Client: What surface of the target does this nanobody cover?

Consultant: A mostly helical face of a Methanobrevibacter VapC family toxin, from a type II toxin-antitoxin system. Leucines and an isoleucine lie there among acidic side chains and a lysine.

Client: Here are the sequences, numbered sequentially along each chain, with no antibody scheme.

Target: MKYFVDSSYIIALIKEDDSLHDKSLEFLDLLDSNDCYINDLIINEVITVIGNKIDLKTANLAYGLLNSTFNIINGCSIKNFNEKTMIHYNKFSTKLSFTDCSIITCMKSENIKNLISFDNEFKKVNSITLIN

Starting nanobody: QVQLQESGGGLVQAGGSLRLSCAASGRNSRLLIMGWFRQAPGKEREFVTAILRTSGEANYADSVKGRFTISRDNAKNTAYLQMNSLKPEDTAVYYCAGSNSLLALFGDEFEYWGQGTQVTVSS

Predicted structure:
């Protein structure tokens, strides 16, 4: 099975005092058994948040985890990536961030239907199955 | 809670090999980091090695690099420590440890501890 994974899950996994940390651990077998995907924007967000909220050392470890655990989709390789992402951004009226909408663009491009995310705004996206 | 049980300790001659096992069980026993510490008599407990679940990335204390290898079987929630080229100074109680903090890969913030297993290396 192919799964896309967003920043909300990854931050909860890394930040042990996150209220959803224990919940995030329940999905580790799923990550071990399946092809899991992120994009460049998720790397950007995770590293910025972990660096700002914890420290540089943890951000470096997080970067290693992201590169070793996930298949990384380069948004620049998708034709008209930002245009397609803006279409989703307009459709969801800022309820989903631009980064959240980039996930939808990547998932459609790679024919990925399942999203691991703690962001319940993704329930509005009919084309995906939200795993939480 | 998570429970860690070590096995495989014993007496071995210098230059020999030994393999330790650590089984994690209990609620939420899927640990992001598993590792090994050791404590020789009269000394502080010291970091030996740790391994990340997702990638298998491992970190080793300088004193054991090239001689010790950590691995894990995530399906069995078990970590292994292969100890080769053993020296008398490797004699210690070896503790399995677990954490869900990435800092644990470098020896920090381990939450769960086993009871320890004795490794004795005779000259």
């Amino acid at each position: 099975m192919k799964y896309f994974v967003d920043s909300s899950y990854i931050i909860a996994l890394i930040k042990e005092d996150d209220s959803l940390h224990d919940k995030s651990l329940e999905f580790l077998d799923l990550l071990d058994s399946n092809d899991c995907y992120i994009n460049d924007l998720i790397i950007n967000e995770v590293i910025t948040v972990i660096g700002n909220k914890i420290d540089l050392k943890t951000a470096n470890l997080a970067y290693g985890l992201l590169n070793s655990t996930f298949n990384i989709i380069n948004g620049c390789s998708i034709k008209n990536f930002n245009e397609k992402t803006m279409i989703h951004y307009n459709k969801f009226s800022t309820k989903l961030s631009f980064t959240d909408c980039s996930i939808i663009t990547c998932m459609k491009s790679e024919n990925i239907k399942n999203l691991i995310s703690f962001d319940n705004e993704f329930k509005k996206v009919n084309s995906i199955t939200l795993i939480n | 809670q998570v429970q860690l049980q070590e096995s495989g300790g014993g007496l071995v001659q210098a230059g020999g090999s030994l393999r330790l096992s650590c089984a994690a069980s209990g609620r939420n026993s899927r640990l992001l980091i598993m590792g090994w510490f050791r404590q020789a008599p009269g000394k502080e407990r010291e970091f030996v090695t740790a391994i990340l679940r997702t990638s298998g990335e491992a970190n080793y204390a300088d004193s054991v690099k090239g001689r010790f290898t950590i691995s894990r079987d995530n399906a069995k929630n078990t970590a292994y420590l292969q100890m080769n080229s053993l020296k008398p100074e490797d004699t210690a109680v070896y503790y399995c440890a677990g954490s869900n903090s990435l800092l644990a890969l470098f020896g920090d913030e381990f939450e769960y501890w086993g009871q320890g297993t004795q490794v004795t290396v005779s000259s």

How should I read your answers?

Consultant: Every structure and binding change here is a computed prediction, not a measurement. Each trial mutates the template, meaning the best nanobody so far, and is compared with it.

Client: The first trial is Arg30His + Leu102Lys. Arg30, in CDR1, forms a salt bridge with target Asp29. Leu102, in CDR3, lies against target Ile14, Leu61 and Leu65.

Consultant: The modelled interaction gets much weaker, and no reliable binding position emerges. Putting a charge among hydrophobic side chains is probably costly, though the arginine is lost too.

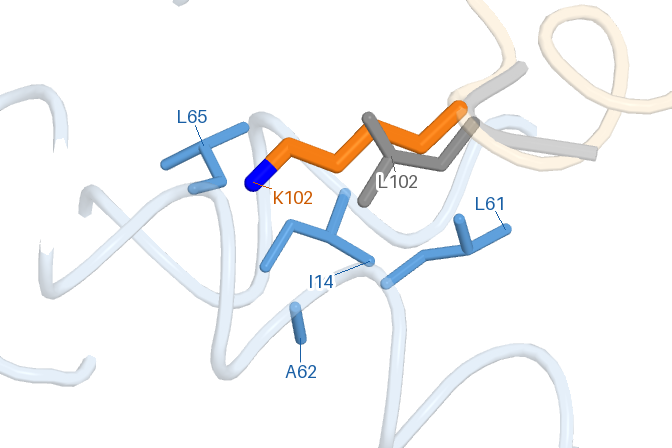
Leu102Lys laid onto the template's pose, with the old side chain gray, the new one orange, and target Ile14, Leu61, Ala62 and Leu65 blue. The close-ups each come from a single predicted structure, whose polar contacts are dashed; a bond that most other predictions lack is treated as absent in the text.

Client: What about Leu52Phe + Ser101Asp? Leu52, in CDR2, touches target Leu65, and Ser101 grazes target Glu16.

Consultant: That pair is predicted to destabilize the complex greatly, leaving its geometry uncertain. Aspartate might repel Glu16, or the ring might crowd Leu65.

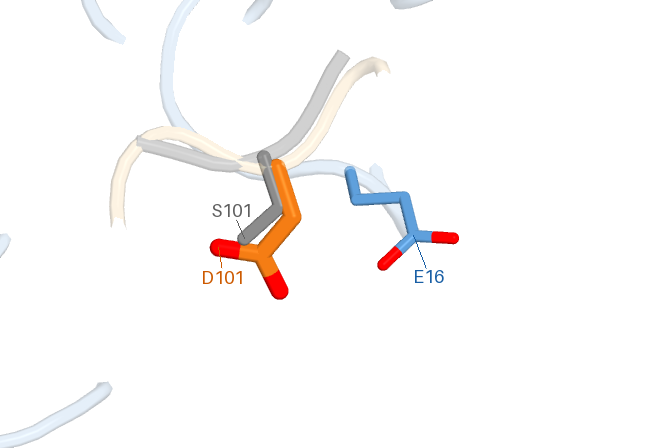
Ser101Asp near target Glu16.

Client: Next is Arg30Tyr + Ser55Thr + Ser101Asn. Arg30 and Ser101 sit as before, and Ser55 hydrogen-bonds to target Ser68.

Consultant: These are expected to hurt. Without a dependable structure, the blame cannot be assigned.

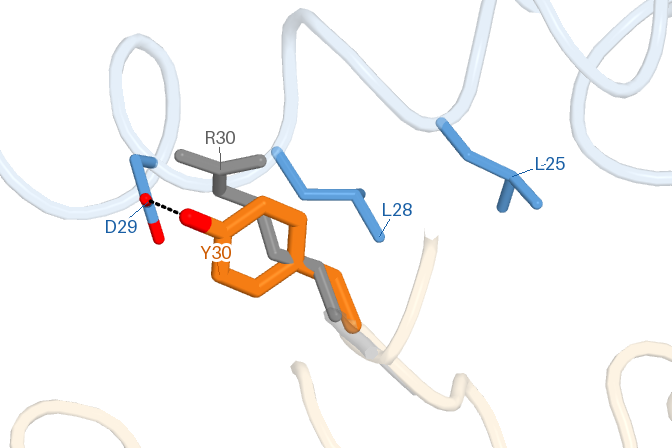
Arg30Tyr with target Leu25, Leu28 and Asp29.

Client: And Arg30Gly + Leu52Trp, replacing the partners of target Asp29 and Leu65?

Consultant: The combination is predicted to be harmful, and the pose is unsettled. Glycine offers no side chain, while tryptophan may be too bulky. The starting design remains the template.

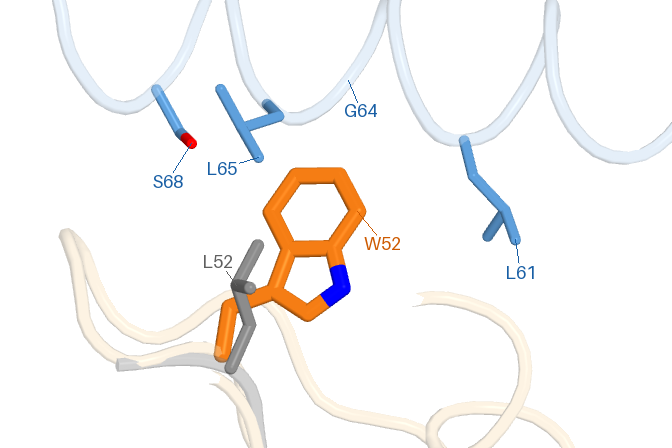
Leu52Trp with target Leu61, Gly64, Leu65 and Ser68.

Client: Consider Thr54Asn + Asp108Glu. Thr54 hydrogen-bonds to target Thr69, and Asp108 pairs with target Lys57.

Consultant: The modelled interaction gets stronger, and this becomes the template. Asn54 only brushes target Ser68, and Glu108 hardly reaches Lys57, so their own contacts do not explain it. A shift elsewhere may: binder Arg30 gains a salt bridge to target Asp32, binder Leu32 reaches target Leu13, and binder Ser101 hydrogen-bonds to target Glu16. Binder Arg53, however, leaves target Leu28 and Asp29.

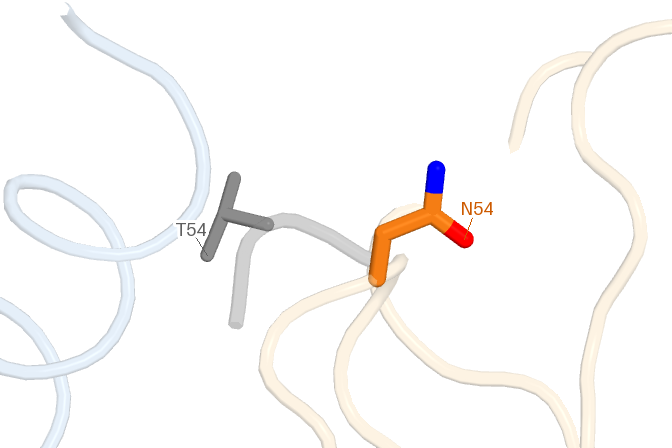
Thr54Asn, with the old binder laid onto the new pose and no target residue close enough to draw.

Client: Now Asn28His + Arg53Ser + Leu102Tyr. On the target, Asn28 touches Glu26, Arg53 pairs with Asp32 and meets Leu65, and Leu102 contacts Ile14 and Leu61.

Consultant: Together they are expected to hurt badly, with no trustworthy placement. Serine may leave a gap, and tyrosine may not fit the leucine's space.

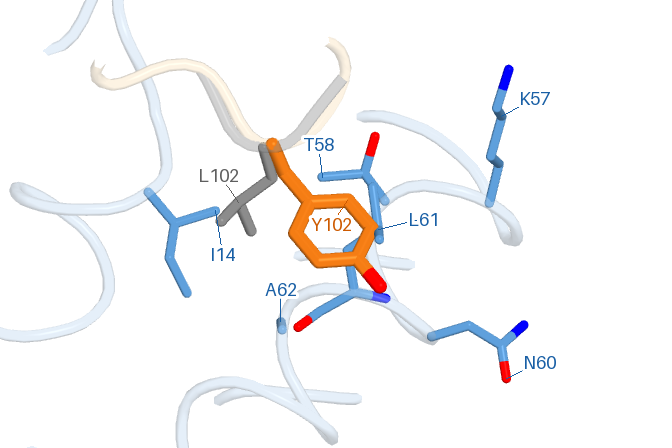
Leu102Tyr laid onto the template's pose, near target Ile14, Leu61 and Ala62.

Client: How about Leu32Ile + Asn100Met + Ser101His? Binder Leu32 touches target Leu13 and Leu28, Asn100 lies against target Leu25, and Ser101 bonds to target Glu16.

Consultant: The modelled interaction gets far weaker, and the arrangement is unclear. Histidine may disrupt the serine's hydrogen bond, but any of these mutations could be responsible.

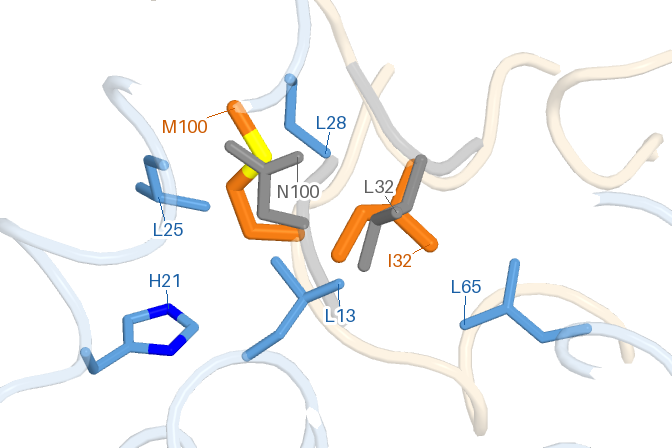
Asn100Met and Leu32Ile with target Leu13, His21, Leu25, Leu28 and Leu65.

Client: What does Arg30Leu do alone? The arginine touches target Leu28 and forms salt bridges with Asp29 and Asp32.

Consultant: It is predicted to destabilize the complex. Leu30 still meets Leu28 and Asp29, but the salt bridges go. Binder Leu32 also loses target Leu28, and framework Asn74 loses target Asp32, so disturbed neighbours may matter as much as the charge. The template stays.

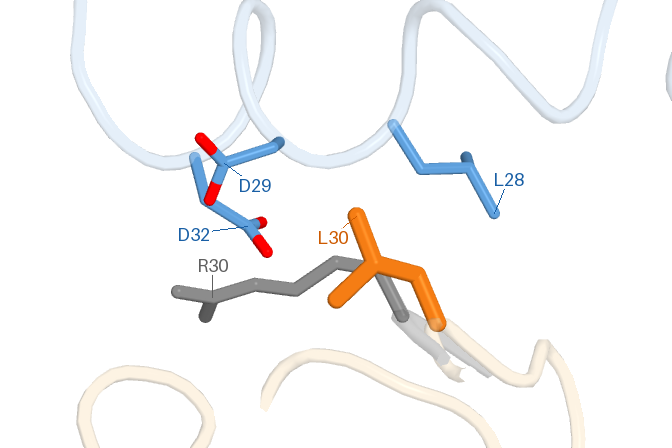
Arg30Leu with target Leu28, Asp29 and Asp32.

Client: And Arg53Phe? That arginine pairs with target Asp32 and leans on Leu65.

Consultant: The modelled interaction gets much stronger, making this the template. Phe53 settles against target Leu28, Leu31 and Asp32. Binder Asn54 now hydrogen-bonds to target Thr69, binder Glu57 meets target Gly64, and binder Asn100 makes a backbone hydrogen bond with target His21, although binder Leu32 loses target Leu13. Covering those leucines with a nonpolar ring probably outweighs an exposed salt bridge, which competes with water.

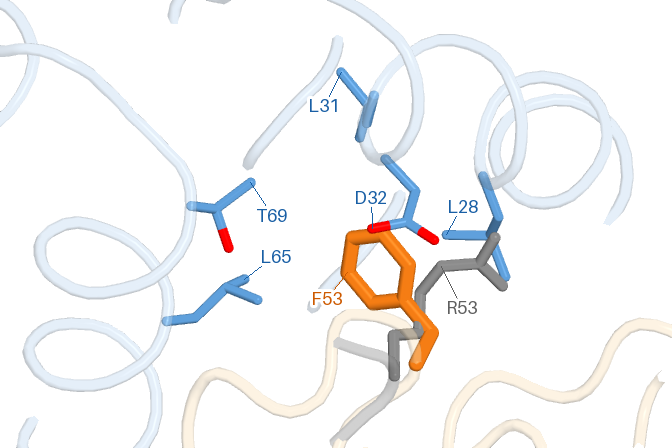
Arg53Phe, with the old binder laid onto the new pose, among target Leu28, Leu31, Asp32, Leu65 and Thr69.

Client: Next comes Leu52Trp + Gly56His. Leu52 rests on target Leu65, and Gly56 skims target Ser68.

Consultant: This is predicted to be very harmful. Trp52 keeps Leu65 and adds a hydrogen bond to target Thr69, while His56 finds no lasting partner. Binder Arg30 loses its salt bridge to target Asp32, and binder Leu32 trades target Leu28 for Leu13. Added bulk may displace the loops, or position 56 may need glycine's flexibility.

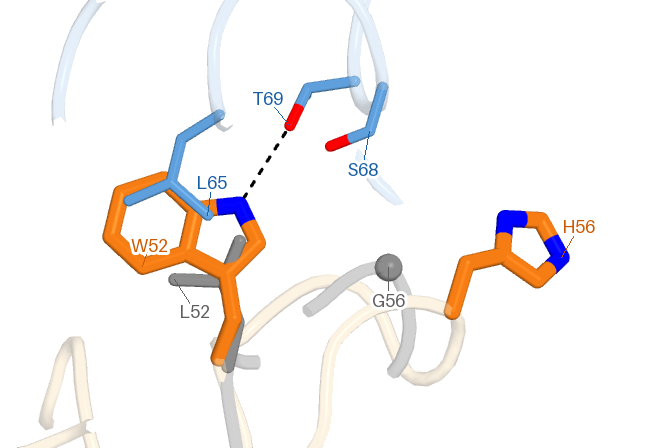
Leu52Trp and Gly56His with target Leu65, Ser68 and Thr69.

Client: What of Glu57Met + Ala58Thr? Glu57 touches target Gly64, and Ala58 has no regular contact.

Consultant: They are expected to help, and both enter the template. Met57 reaches target Leu65 as well as Gly64, while Thr58 stays uninvolved. A flexible nonpolar chain plausibly suits that patch better than an acid, though methionine is not tested alone.

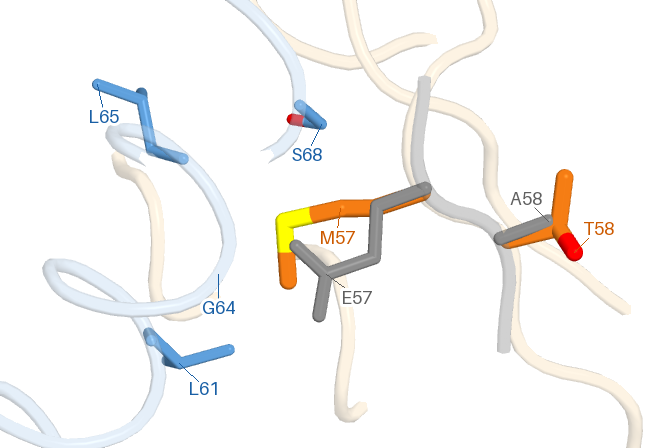
Glu57Met and Ala58Thr with target Leu61, Gly64, Leu65 and Ser68.

Client: Then Arg30Pro, where arginine still touches target Leu28 and pairs with Asp29 and Asp32?

Consultant: It is predicted to be harmless, but brings no gain and is not kept. Pro30 touches Leu28 and Asp29 without salt bridges, so those appear dispensable here. Unlike the earlier leucine, it costs no neighbouring contacts, perhaps because proline stiffens the loop or because the template has changed.

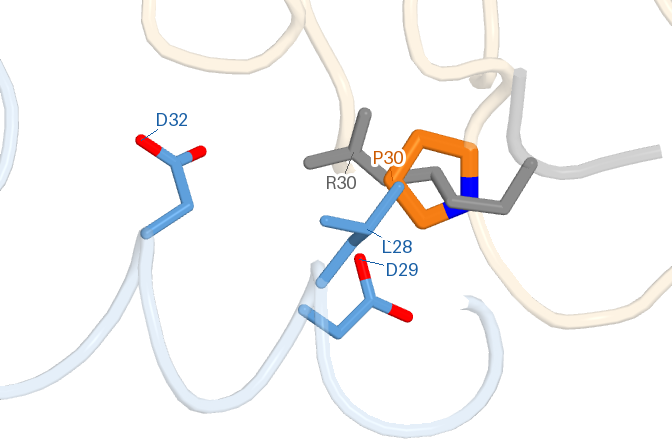
Arg30Pro with target Leu28, Asp29 and Asp32.

Client: And Ser55Gly + Glu111Ala? Neither residue now has a consistent target contact.

Consultant: The modelled interaction is essentially unchanged, as is the template. Neither replacement engages the target, so there is probably little to win or lose.

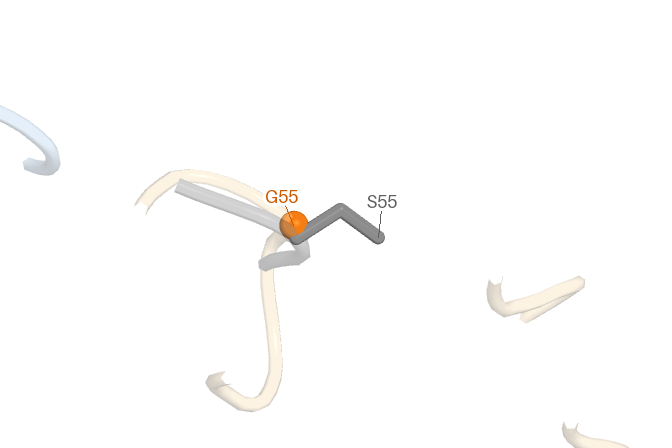
Ser55Gly, with no target residue near enough to draw.

Client: Take Leu32Phe + Ser55Gly + Phe106Leu. Binder Leu32 touches target Leu28, Ser55 has no stable partner, and Phe106 lies against target Lys57 and Leu61.

Consultant: This set is predicted to stabilize the complex and is carried forward. Phe32 spans target Leu13, Leu25, Leu28 and Leu65. Leu106 keeps its predecessor's partners and Gly55 has none, while binder Leu103 loses target Lys57. The ring filling space between leucines is the likeliest reason, although it is not isolated.

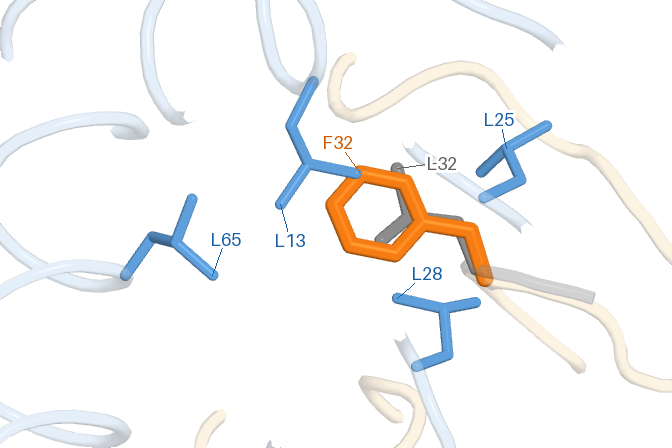
Leu32Phe among target Leu13, Leu25, Leu28 and Leu65.

Client: What about Leu106Ile, at that contact with target Lys57 and Leu61?

Consultant: It is expected neither to help nor to hurt, and is not adopted. Isoleucine retains both partners, though binder Leu105 loses Leu61. The site seems to accept various hydrophobic shapes.

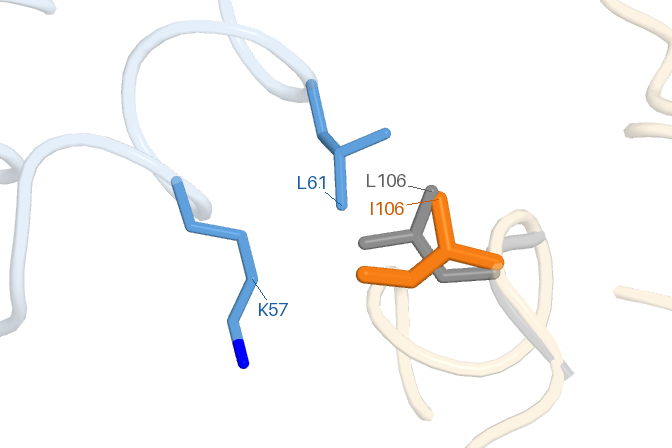
Leu106Ile with target Lys57 and Leu61.

Client: And Leu105Phe? Leu105 touches target Leu61.

Consultant: The modelled interaction stays about level, so leucine remains. Phe105 keeps Leu61, binder Met57 shifts from target Leu61 and Leu65 to Ser68, and binder Asn54 meets target Asp32. The larger ring apparently just redistributes contacts.

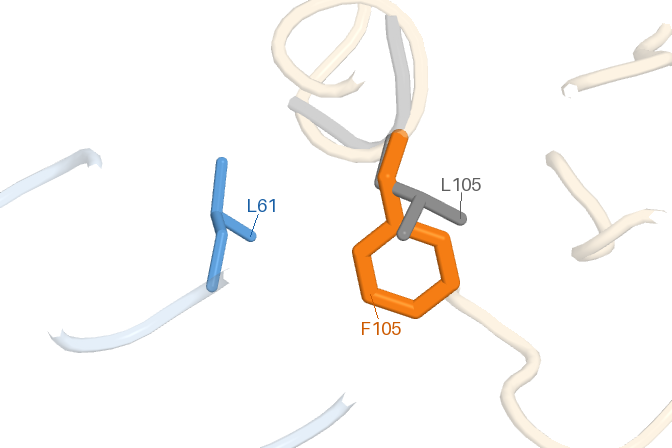
Leu105Phe beside target Leu61.

Client: Now Arg30Gln + Leu105Pro. Arg30 pairs with target Asp29 and Asp32, and Leu105 rests on target Leu61.

Consultant: A large destabilization is predicted. Gln30 touches target Leu28 and hydrogen-bonds to Asp29, including its backbone, but Pro105 has no sustained contact. Binder Leu106 and Glu108 both lose target Lys57. Since position 30 can do without its charge, proline distorting CDR3 is the likelier cause, though unproven.

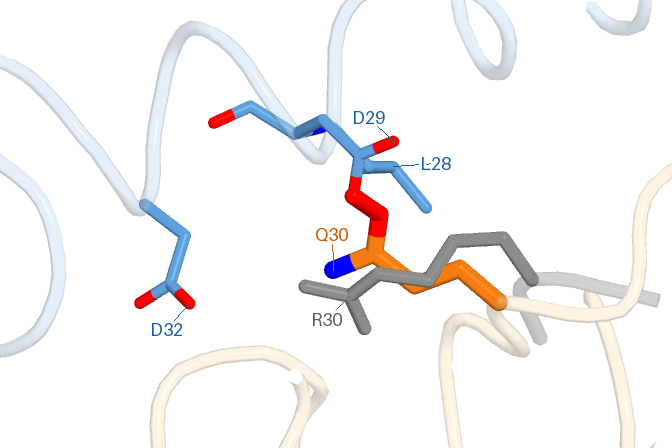
Arg30Gln with target Leu28, Asp29 and Asp32.

Client: How does Phe32Leu + Asn54Gln + Leu102Glu fare? Phe32 sits among the target's leucines, Asn54 bonds to target Thr69, and Leu102 touches target Ile14 and Leu61.

Consultant: These are expected to hurt severely. Binder Leu32 only grazes target Leu13, Leu28 and Leu65, and Gln54 trades Thr69 for target Asp32. Glu102 keeps Leu61 and hydrogen-bonds to the backbone of target Ala62, but loses Ile14. Thinner hydrophobic coverage and a partly buried charge could both contribute.

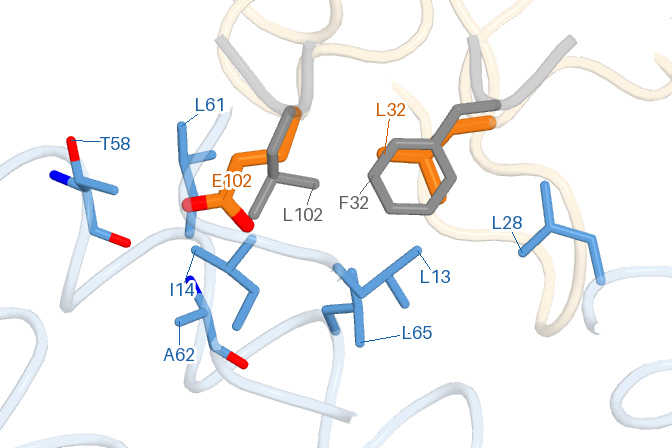
Leu102Glu and Phe32Leu with target Leu13, Ile14, Leu28, Leu61, Ala62 and Leu65.

Client: Which design comes out best overall?

Consultant: The one carrying Leu32Phe + Arg53Phe + Thr54Asn + Ser55Gly + Glu57Met + Ala58Thr + Phe106Leu + Asp108Glu. Its modelled interaction is far stronger than the starting design's, and its interface is confidently predicted.

Final nanobody: QVQLQESGGGLVQAGGSLRLSCAASGRNSRLFIMGWFRQAPGKEREFVTAILFNGGMTNYADSVKGRFTISRDNAKNTAYLQMNSLKPEDTAVYYCAGSNSLLALLGEEFEYWGQGTQVTVSS

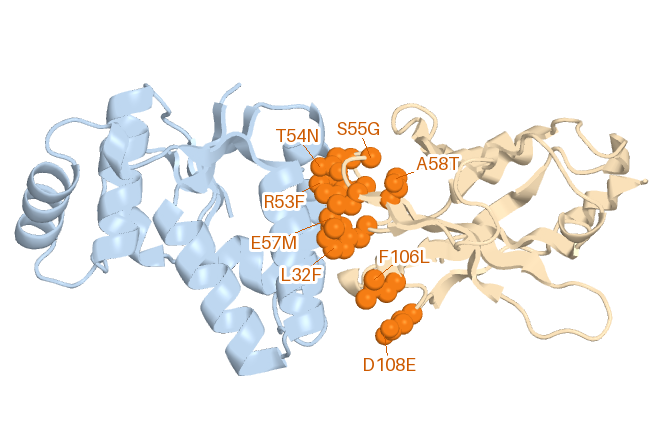
The final complex, with the target pale blue, the binder pale orange, and side chains that differ from the start as orange spheres.

Client: So what does this target want from a binder?

Consultant: The predictions favor nonpolar coverage of its helical face. Phenylalanine at binder position 53, against target Leu28 and Leu31, has the clearest support. They also favor Phe32 among target Leu13, Leu25, Leu28 and Leu65, and Met57 over target Leu61, Gly64 and Leu65, though both arrive alongside other mutations. Leucine suits positions 52 and 102, while 105 and 106 tolerate other hydrophobic side chains beside target Leu61.

Around that core, the favored design pairs binder Asn54 with target Thr69, Asn100 with His21, Ser101 with Glu16, and Glu108 with Lys57. Binder Arg30 pairs with target Asp29 and Asp32, but proline is predicted to serve about as well.

The predictions argue against aromatic bulk at binder position 52, replacing Ser101, charge or tyrosine at 102, and proline at 105. Each of those warnings comes from combined mutations, so the individual costs remain uncertain.